The target was an acyl carrier protein from Prevotellaceae.

Target sequence: MSRQQEIAQIVLEILEEPISEKSINEIINSQNITDMGMTSLNMVMFIVELENKYDCKIDITGLCTKDMHTVAGWCKLIDKVITK

Starting antibody Fv, with heavy (HC) and light (LC) chains each numbered sequentially: VH: EVKLHQSGAELVNPGASVKISCKAPGYWAWFLTEEWVKQRPGHGLEWIGEIGPSSGKTNYNEKFKDKATFTADTSSNTAYMQLSSLTSDDSAVYYCAKLPWVYWGQGTTVTVSS VL: DIELTQSPSSMYASLGERVTITCKASQDVRKVLNWFQQKPGKSPKTLIYHTNKLADGVPSRFSGSGSGQDYSLIISSLEFEDMGIYYCLQFYKLPYTFGGGTKLELK

A model of the two together, with the target as the first chain:
Amino acid sequence: MSRQQEIAQIVLEILEEPISEKSINEIINSQNITDMGMTSLNMVMFIVELENKYDCKIDITGLCTKDMHTVAGWCKLIDKVITK
Amino acid sequence: EVKLHQSGAELVNPGASVKISCKAPGYWAWFLTEEWVKQRPGHGLEWIGEIGPSSGKTNYNEKFKDKATFTADTSSNTAYMQLSSLTSDDSAVYYCAKLPWVYWGQGTTVTVSS
Amino acid sequence: DIELTQSPSSMYASLGERVTITCKASQDVRKVLNWFQQKPGKSPKTLIYHTNKLADGVPSRFSGSGSGQDYSLIISSLEFEDMGIYYCLQFYKLPYTFGGGTKLELK
């Protein structure tokens, strides 16, 4: 499973939505996941789940909000954090 | 350390209104819900309500829905709380915070004169 | 509304002592619970978010645990700077609610 697919699956779990190839691809291709019902609380829980899955600490103060609208943006952030 | 910056202390007459500002740093702040809190001695901390700064969506604690009005200006990363029809019970320190409640403002003291 | 009951309401403790403060919710808050420290004349400072996540810049002697209705803040070895009032907050369900606070004083 690609990192994008892993992150998209976590989005679906936080949103309590069924997980399928179709729904995963819908999340991956979204230009703004907050428009898909992702509340601020959902974003907090999402960040916590990412930290747990990748055993890392995400600096909330350093997030660029526009880049965090997309799975690809989160994927880039995670890749930077775990590579260093 | 990230901190929210609130407007200064207010001394006001009964029946007046005040508007408290809360400025967040950077772009990350616009997607996190802005939270408002009241603190008085003997009454602890009370959640007043919240506003999504980009969406403008609000949730008010029922206790405060006729007292507080929230607005936000995304171009300046600033949220506002207006308190209306002030009485001595409104004398308090008011805080803003950002979900997930990690970032707090320094507080704004409102004193309603007798 | 979800009621949060903190225990104790106040306590004295010695430097180096292990301190435990509890927060009991009237219903399940699904770990969506934070701990704050407040010193006189200052704004609250978040120590722990989401039950057990240490906030940036907070010393590792602070930790949190819990699930369901029962949550704890632990200071492994009390230091001079840890005096103040500690609050819990649930933000799982509206309206968000705070505990009544625990005043921690040096013995």

All structures and outcomes here came from prediction, not from measurement.

Round 1 changed HC Tyr27 to Trp and HC Phe31 to Leu. The tyrosine's backbone had hydrogen-bonded to target Thr65, and the phenylalanine had rested against target Met43 and Thr65. The variant came out behind the starting design in the prediction. It could not be placed reliably on the target, so its contacts were unknown.

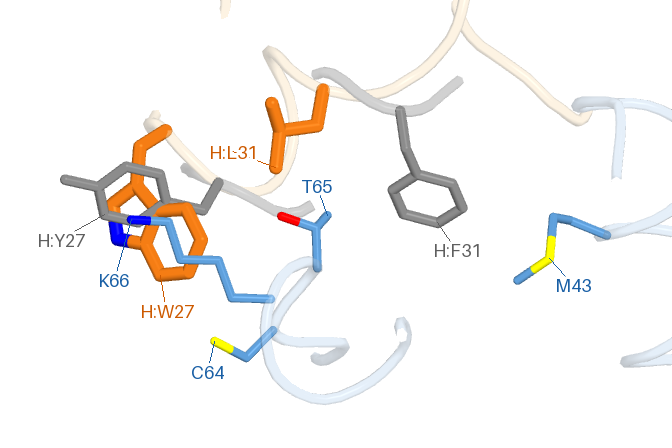
HC Phe31 to Leu and Tyr27 to Trp are overlaid on the earlier pose, with old side chains gray, new ones orange, and target Met43, Cys64, Thr65 and Lys66 blue. Dashes in these pictures mark polar contacts in a single prediction; the discussion ignores those that don't recur across predictions.

Round 2 changed HC Tyr27 and HC Tyr103 to Arg. The first had bonded to target Thr65 through its backbone, and the second had lain against target Ile60 and Thr61. By the model, this design was less likely to bind. No dependable pose emerged, though a charge may have been unwelcome beside the isoleucine.

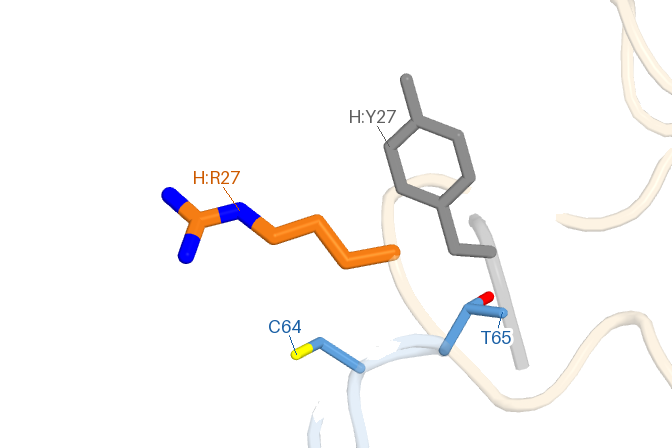
HC Tyr27 to Arg is shown with target Cys64 and Thr65.

Round 3 paired HC Phe31 to Leu with LC Val32 to Lys. The ring had touched target Met43 and Thr65, and the valine target Leu41. A weaker binder was expected. Its position was uncertain, but either change could have disturbed a nonpolar contact.

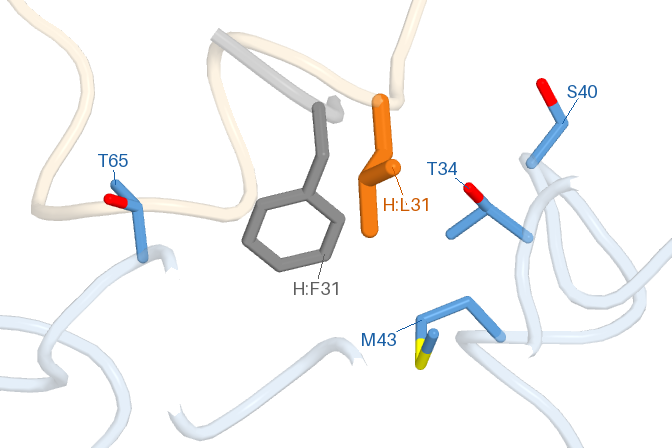
HC Phe31 to Leu is shown with target Thr34, Ser40, Met43 and Thr65.

Round 4 changed HC Phe31 to Ala and HC Leu32 to Arg. Only the phenylalanine had made steady contact, with target Met43 and Thr65. The prediction put the variant behind the start. There was no trustworthy placement, although alanine probably could not cover the surface the ring had.

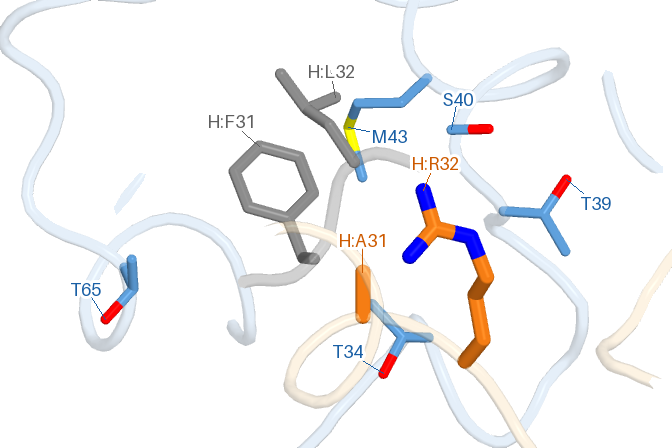
HC Phe31 to Ala and Leu32 to Arg appear with target Ser40, Met43 and Thr65.

Round 5 combined HC Pro100 to Lys, HC Tyr103 to Arg and LC Val32 to Ala. The proline had met target Val44 and Ile60, the tyrosine target Ile60 and Thr61, and the valine target Leu41. Binding was less likely, by the model. The pose was unresolved, and two positive charges may have suited this largely nonpolar patch poorly.

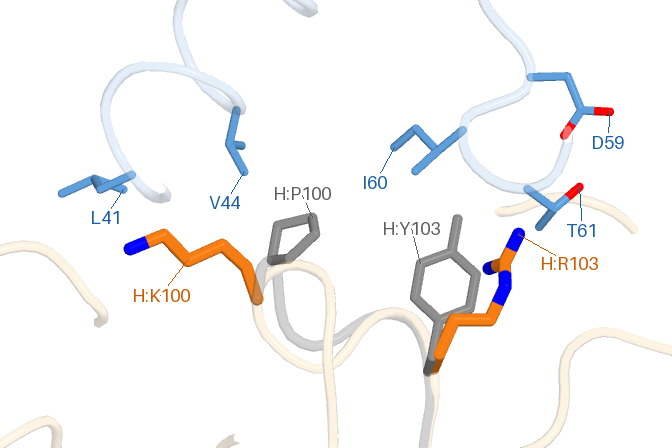
HC Pro100 to Lys and Tyr103 to Arg are overlaid on the earlier pose, near target Val44, Ile60 and Thr61.

Round 6 changed HC Phe31 to His, at the contact with target Met43 and Thr65, and LC Tyr92 to Arg, where the tyrosine had grazed target Leu41. This pair fell behind in the prediction. No clear binding mode appeared; added polarity was a possible cause at either site.

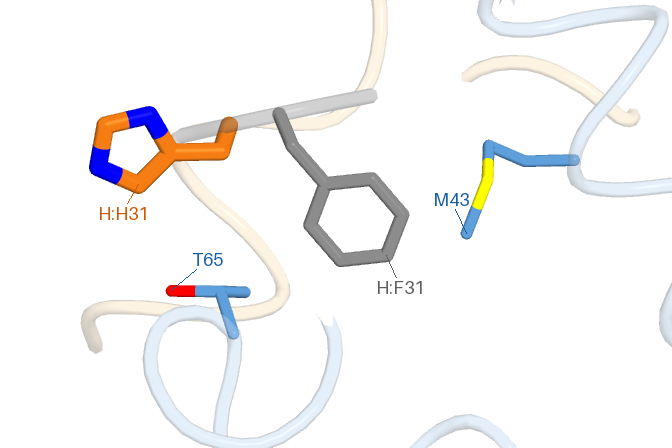
HC Phe31 to His is overlaid on the earlier pose, near target Met43 and Thr65.

Round 7 changed HC Trp30 to Ile, HC Leu32 to Gln and LC Phe91 to Ile. The tryptophan had leaned on target Thr65, the leucine had lacked a steady partner, and the phenylalanine had brushed target Leu41. The variant was expected to bind more weakly, leaving the start as the best design so far. Without a settled pose, the cause could not be traced.

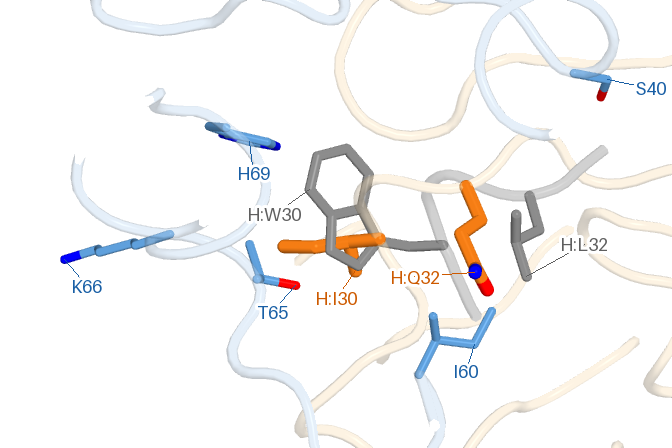
HC Trp30 to Ile and Leu32 to Gln appear with target Ser40, Thr65 and His69.

Round 8 changed HC Trp101 and LC Tyr96 to Phe. Neither had touched the target consistently. The design came out ahead in the prediction, and both changes were kept. The phenylalanines made no steady contact either, while LC Lys53 gained packing against target Val48 and LC Asp56 lost its salt bridge to target Lys57. These contacts did not explain the gain, which may have been indirect.

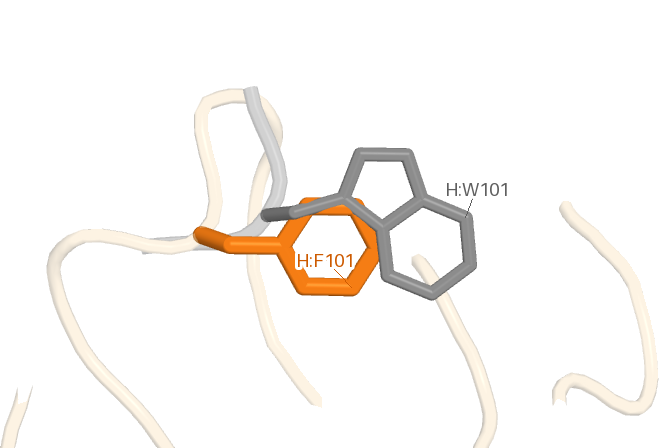
HC Trp101 to Phe is shown, with no target residue near enough to draw.

Round 9 changed HC Trp28 to Thr, HC Gly52 to Leu and HC Leu99 to Tyr. The tryptophan had touched target Thr61, the glycine nothing steadily, and the leucine target Ser40 and Val44. The model found this design far more likely to bind, and all three changes were carried forward.

HC Thr28 hydrogen-bonded to the backbone of target Leu63 and, through its own backbone, to target Thr65. HC Tyr99 lay against target Val44, Ile47 and Ile60, while HC Leu52 only skimmed target Ser40. HC Tyr27 now reached target Ile60, HC Leu32 reached target Met43, and the LC Asp56 salt bridge returned. The small threonine plausibly let its loop settle against the target's backbone, while the new tyrosine covered more hydrophobic surface.

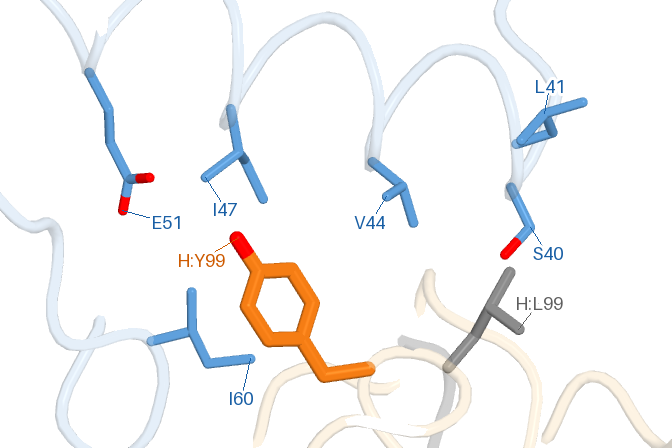
HC Leu99 to Tyr is shown with target Ser40, Val44, Ile47 and Ile60.

Round 10 returned HC Thr28 to Trp and HC Tyr99 to Leu. The threonine had bonded to target Leu63 and Thr65, and the tyrosine had covered target Val44, Ile47 and Ile60. The variant came out far behind the best design so far in the prediction. The tryptophan touched only target Ile60, the leucine only target Val44, and LC Lys53 stopped packing against target Glu51. Since HC Leu52 remained, the previous gain seemed to need one or both of the other changes.

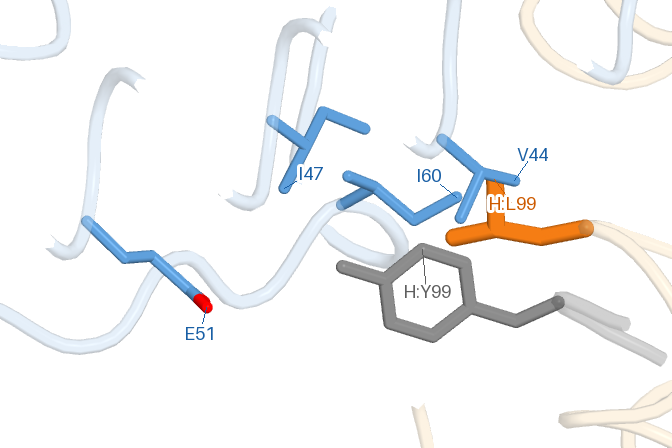
HC Tyr99 to Leu is shown with target Val44, Ile47, Glu51 and Ile60.

Round 11 changed HC Phe31 to Asp, LC Arg30 to Gly and LC Tyr49 to Ile. The phenylalanine had sat against target Met43 and Met68, and the arginine had grazed target Glu16. The tyrosine had touched target Val48 and hydrogen-bonded to target Glu51. A much weaker binder was expected. No reliable complex emerged, but a carboxylate between methionines could have been costly, as could losing the tyrosine's hydrogen bond.

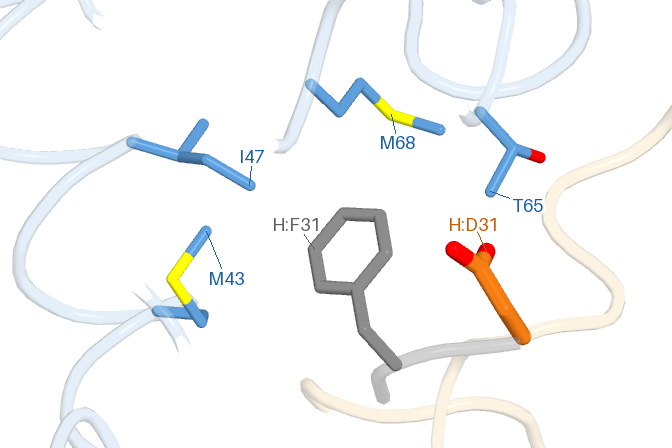
HC Phe31 to Asp is overlaid on the earlier pose, near target Met43, Ile47, Thr65 and Met68.

Round 12 changed HC Tyr27 to Arg and LC Phe91 to Met, replacing rings that had rested on target Ile60 and Leu41, respectively. By the model, binding became less likely. The arginine only brushed target Thr61, Gly62 and Leu63, and the methionine target Leu41. HC Thr28 lost both hydrogen bonds, and HC Val2 left target Thr61. Fresh packing against target His69 and Ser40 apparently did not compensate.

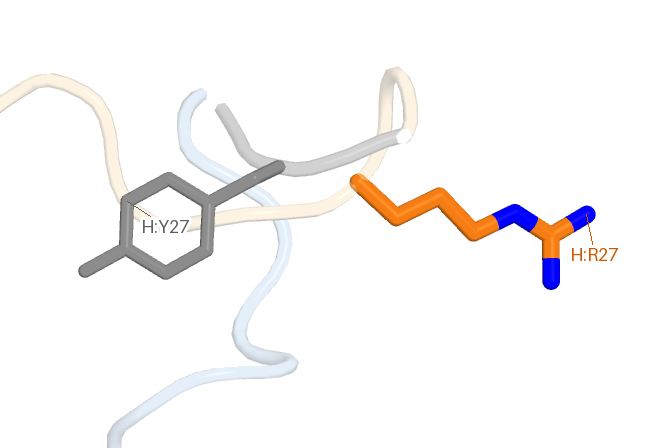
HC Tyr27 to Arg is shown with the old binder overlaid on the new pose and no target residue near enough to draw.

Round 13 changed HC Tyr99 and LC Tyr92 to Phe. The former had covered target Val44, Ile47 and Ile60, and the latter had skimmed target Leu41. The prediction placed this variant far behind. LC Phe92 kept its faint contact, but HC Phe99 lay against target Ser40, Leu41 and Val44. HC Tyr27 lost target Ile60, and both HC Thr28 hydrogen bonds disappeared. The HC Tyr99 hydroxyl may have helped position the ring, although its removal was not tested alone.

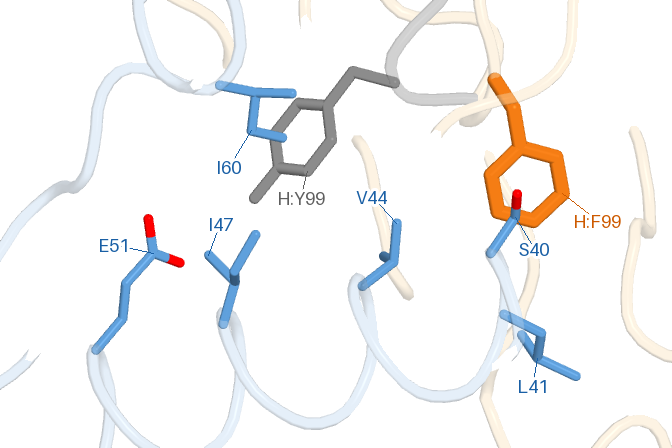
HC Tyr99 to Phe is shown with target Ser40, Leu41, Val44, Ile47 and Ile60.

Round 14 changed HC Tyr27 to Val, HC Thr33 to His and LC Phe91 to Tyr. These had touched target Ile60, Ser40 and Leu41, respectively, with the threonine's backbone also bonding to the serine. The design was far less likely to bind, by the model. The histidine hydrogen-bonded to target Ser40, but the valine merely grazed target Thr61, and the new tyrosine target Leu41. HC Thr28 lost its hydrogen bonds and HC Leu32 lost target Met43, which probably outweighed new packing by HC Tyr99 and LC Val32 around target Leu41.

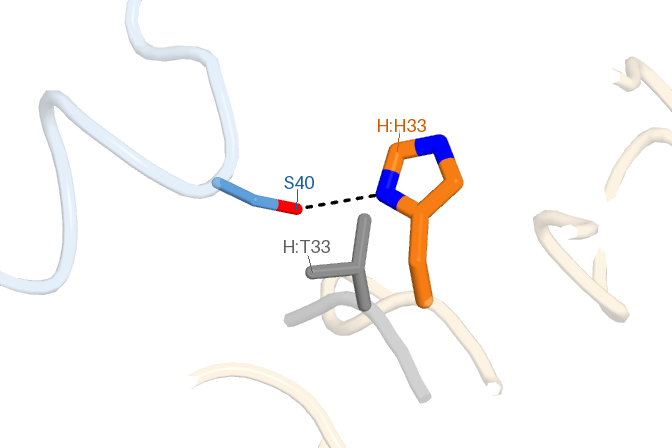
HC Thr33 to His is shown with target Ser40.

Round 15 changed HC Ser54 to Glu and LC Tyr49 to Arg. The serine had lacked steady contact, while the framework tyrosine had touched target Val48 and hydrogen-bonded to target Glu51. A stronger binder was expected, and both changes were kept. HC Glu54 hydrogen-bonded to target His69, and LC Arg49 took over a salt bridge to target Glu51 from LC Lys53. HC Phe31 added target Thr65 and Trp74, and the HC Trp30 backbone bonded to target Thr65, though HC Tyr99 lost target Val44 and Ile47. Either new polar pairing could have contributed.

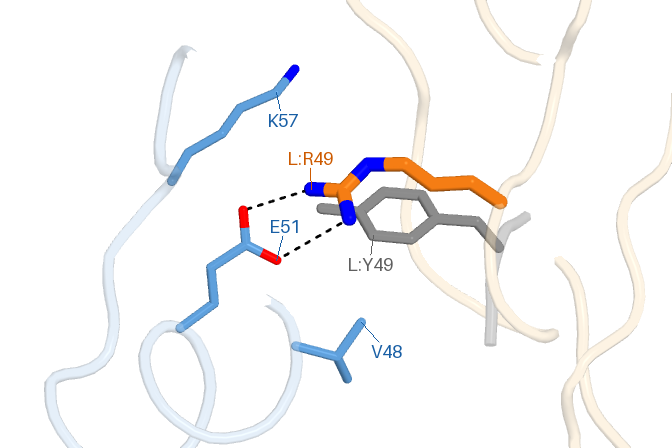
LC Tyr49 to Arg is shown with target Val48, Glu51 and Lys57.

The best design overall carried the changes from rounds 8, 9 and 15, and came out far ahead of the start in the prediction, with a confidently modelled interface.

Final sequence: VH: EVKLHQSGAELVNPGASVKISCKAPGYTAWFLTEEWVKQRPGHGLEWIGEILPESGKTNYNEKFKDKATFTADTSSNTAYMQLSSLTSDDSAVYYCAKYPFVYWGQGTTVTVSS VL: DIELTQSPSSMYASLGERVTITCKASQDVRKVLNWFQQKPGKSPKTLIRHTNKLADGVPSRFSGSGSGQDYSLIISSLEFEDMGIYYCLQFYKLPFTFGGGTKLELK

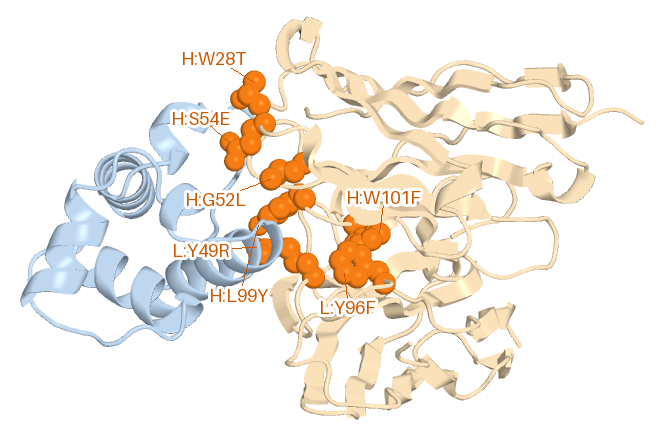
The final complex is shown with the target pale blue, the binder pale orange and the changed side chains as orange spheres.

Against this target, the predictions favored nonpolar cover for the exposed hydrophobic residues. HC Phe31 lay on target Met43, Met68 and Trp74, HC Tyr27 and Tyr99 on target Ile60, HC Pro100 on target Val44, and LC Val32 and Phe91 on target Leu41. They also favored the small, polar HC Thr28 bonding to target Leu63 and Thr65, since every variant seen to lose those bonds fell behind. Around this core, HC Thr33 met target Ser40, HC Glu54 met target His69, and LC Arg49 and Asp56 complemented target Glu51 and Lys57.

Because changes always came in groups, individual preferences remained inferences. With that caution, the predictions argued against smaller or more polar replacements for HC Phe31, leucine or phenylalanine in place of HC Tyr99, exchanging HC Tyr27, and putting charges against the hydrophobic patch.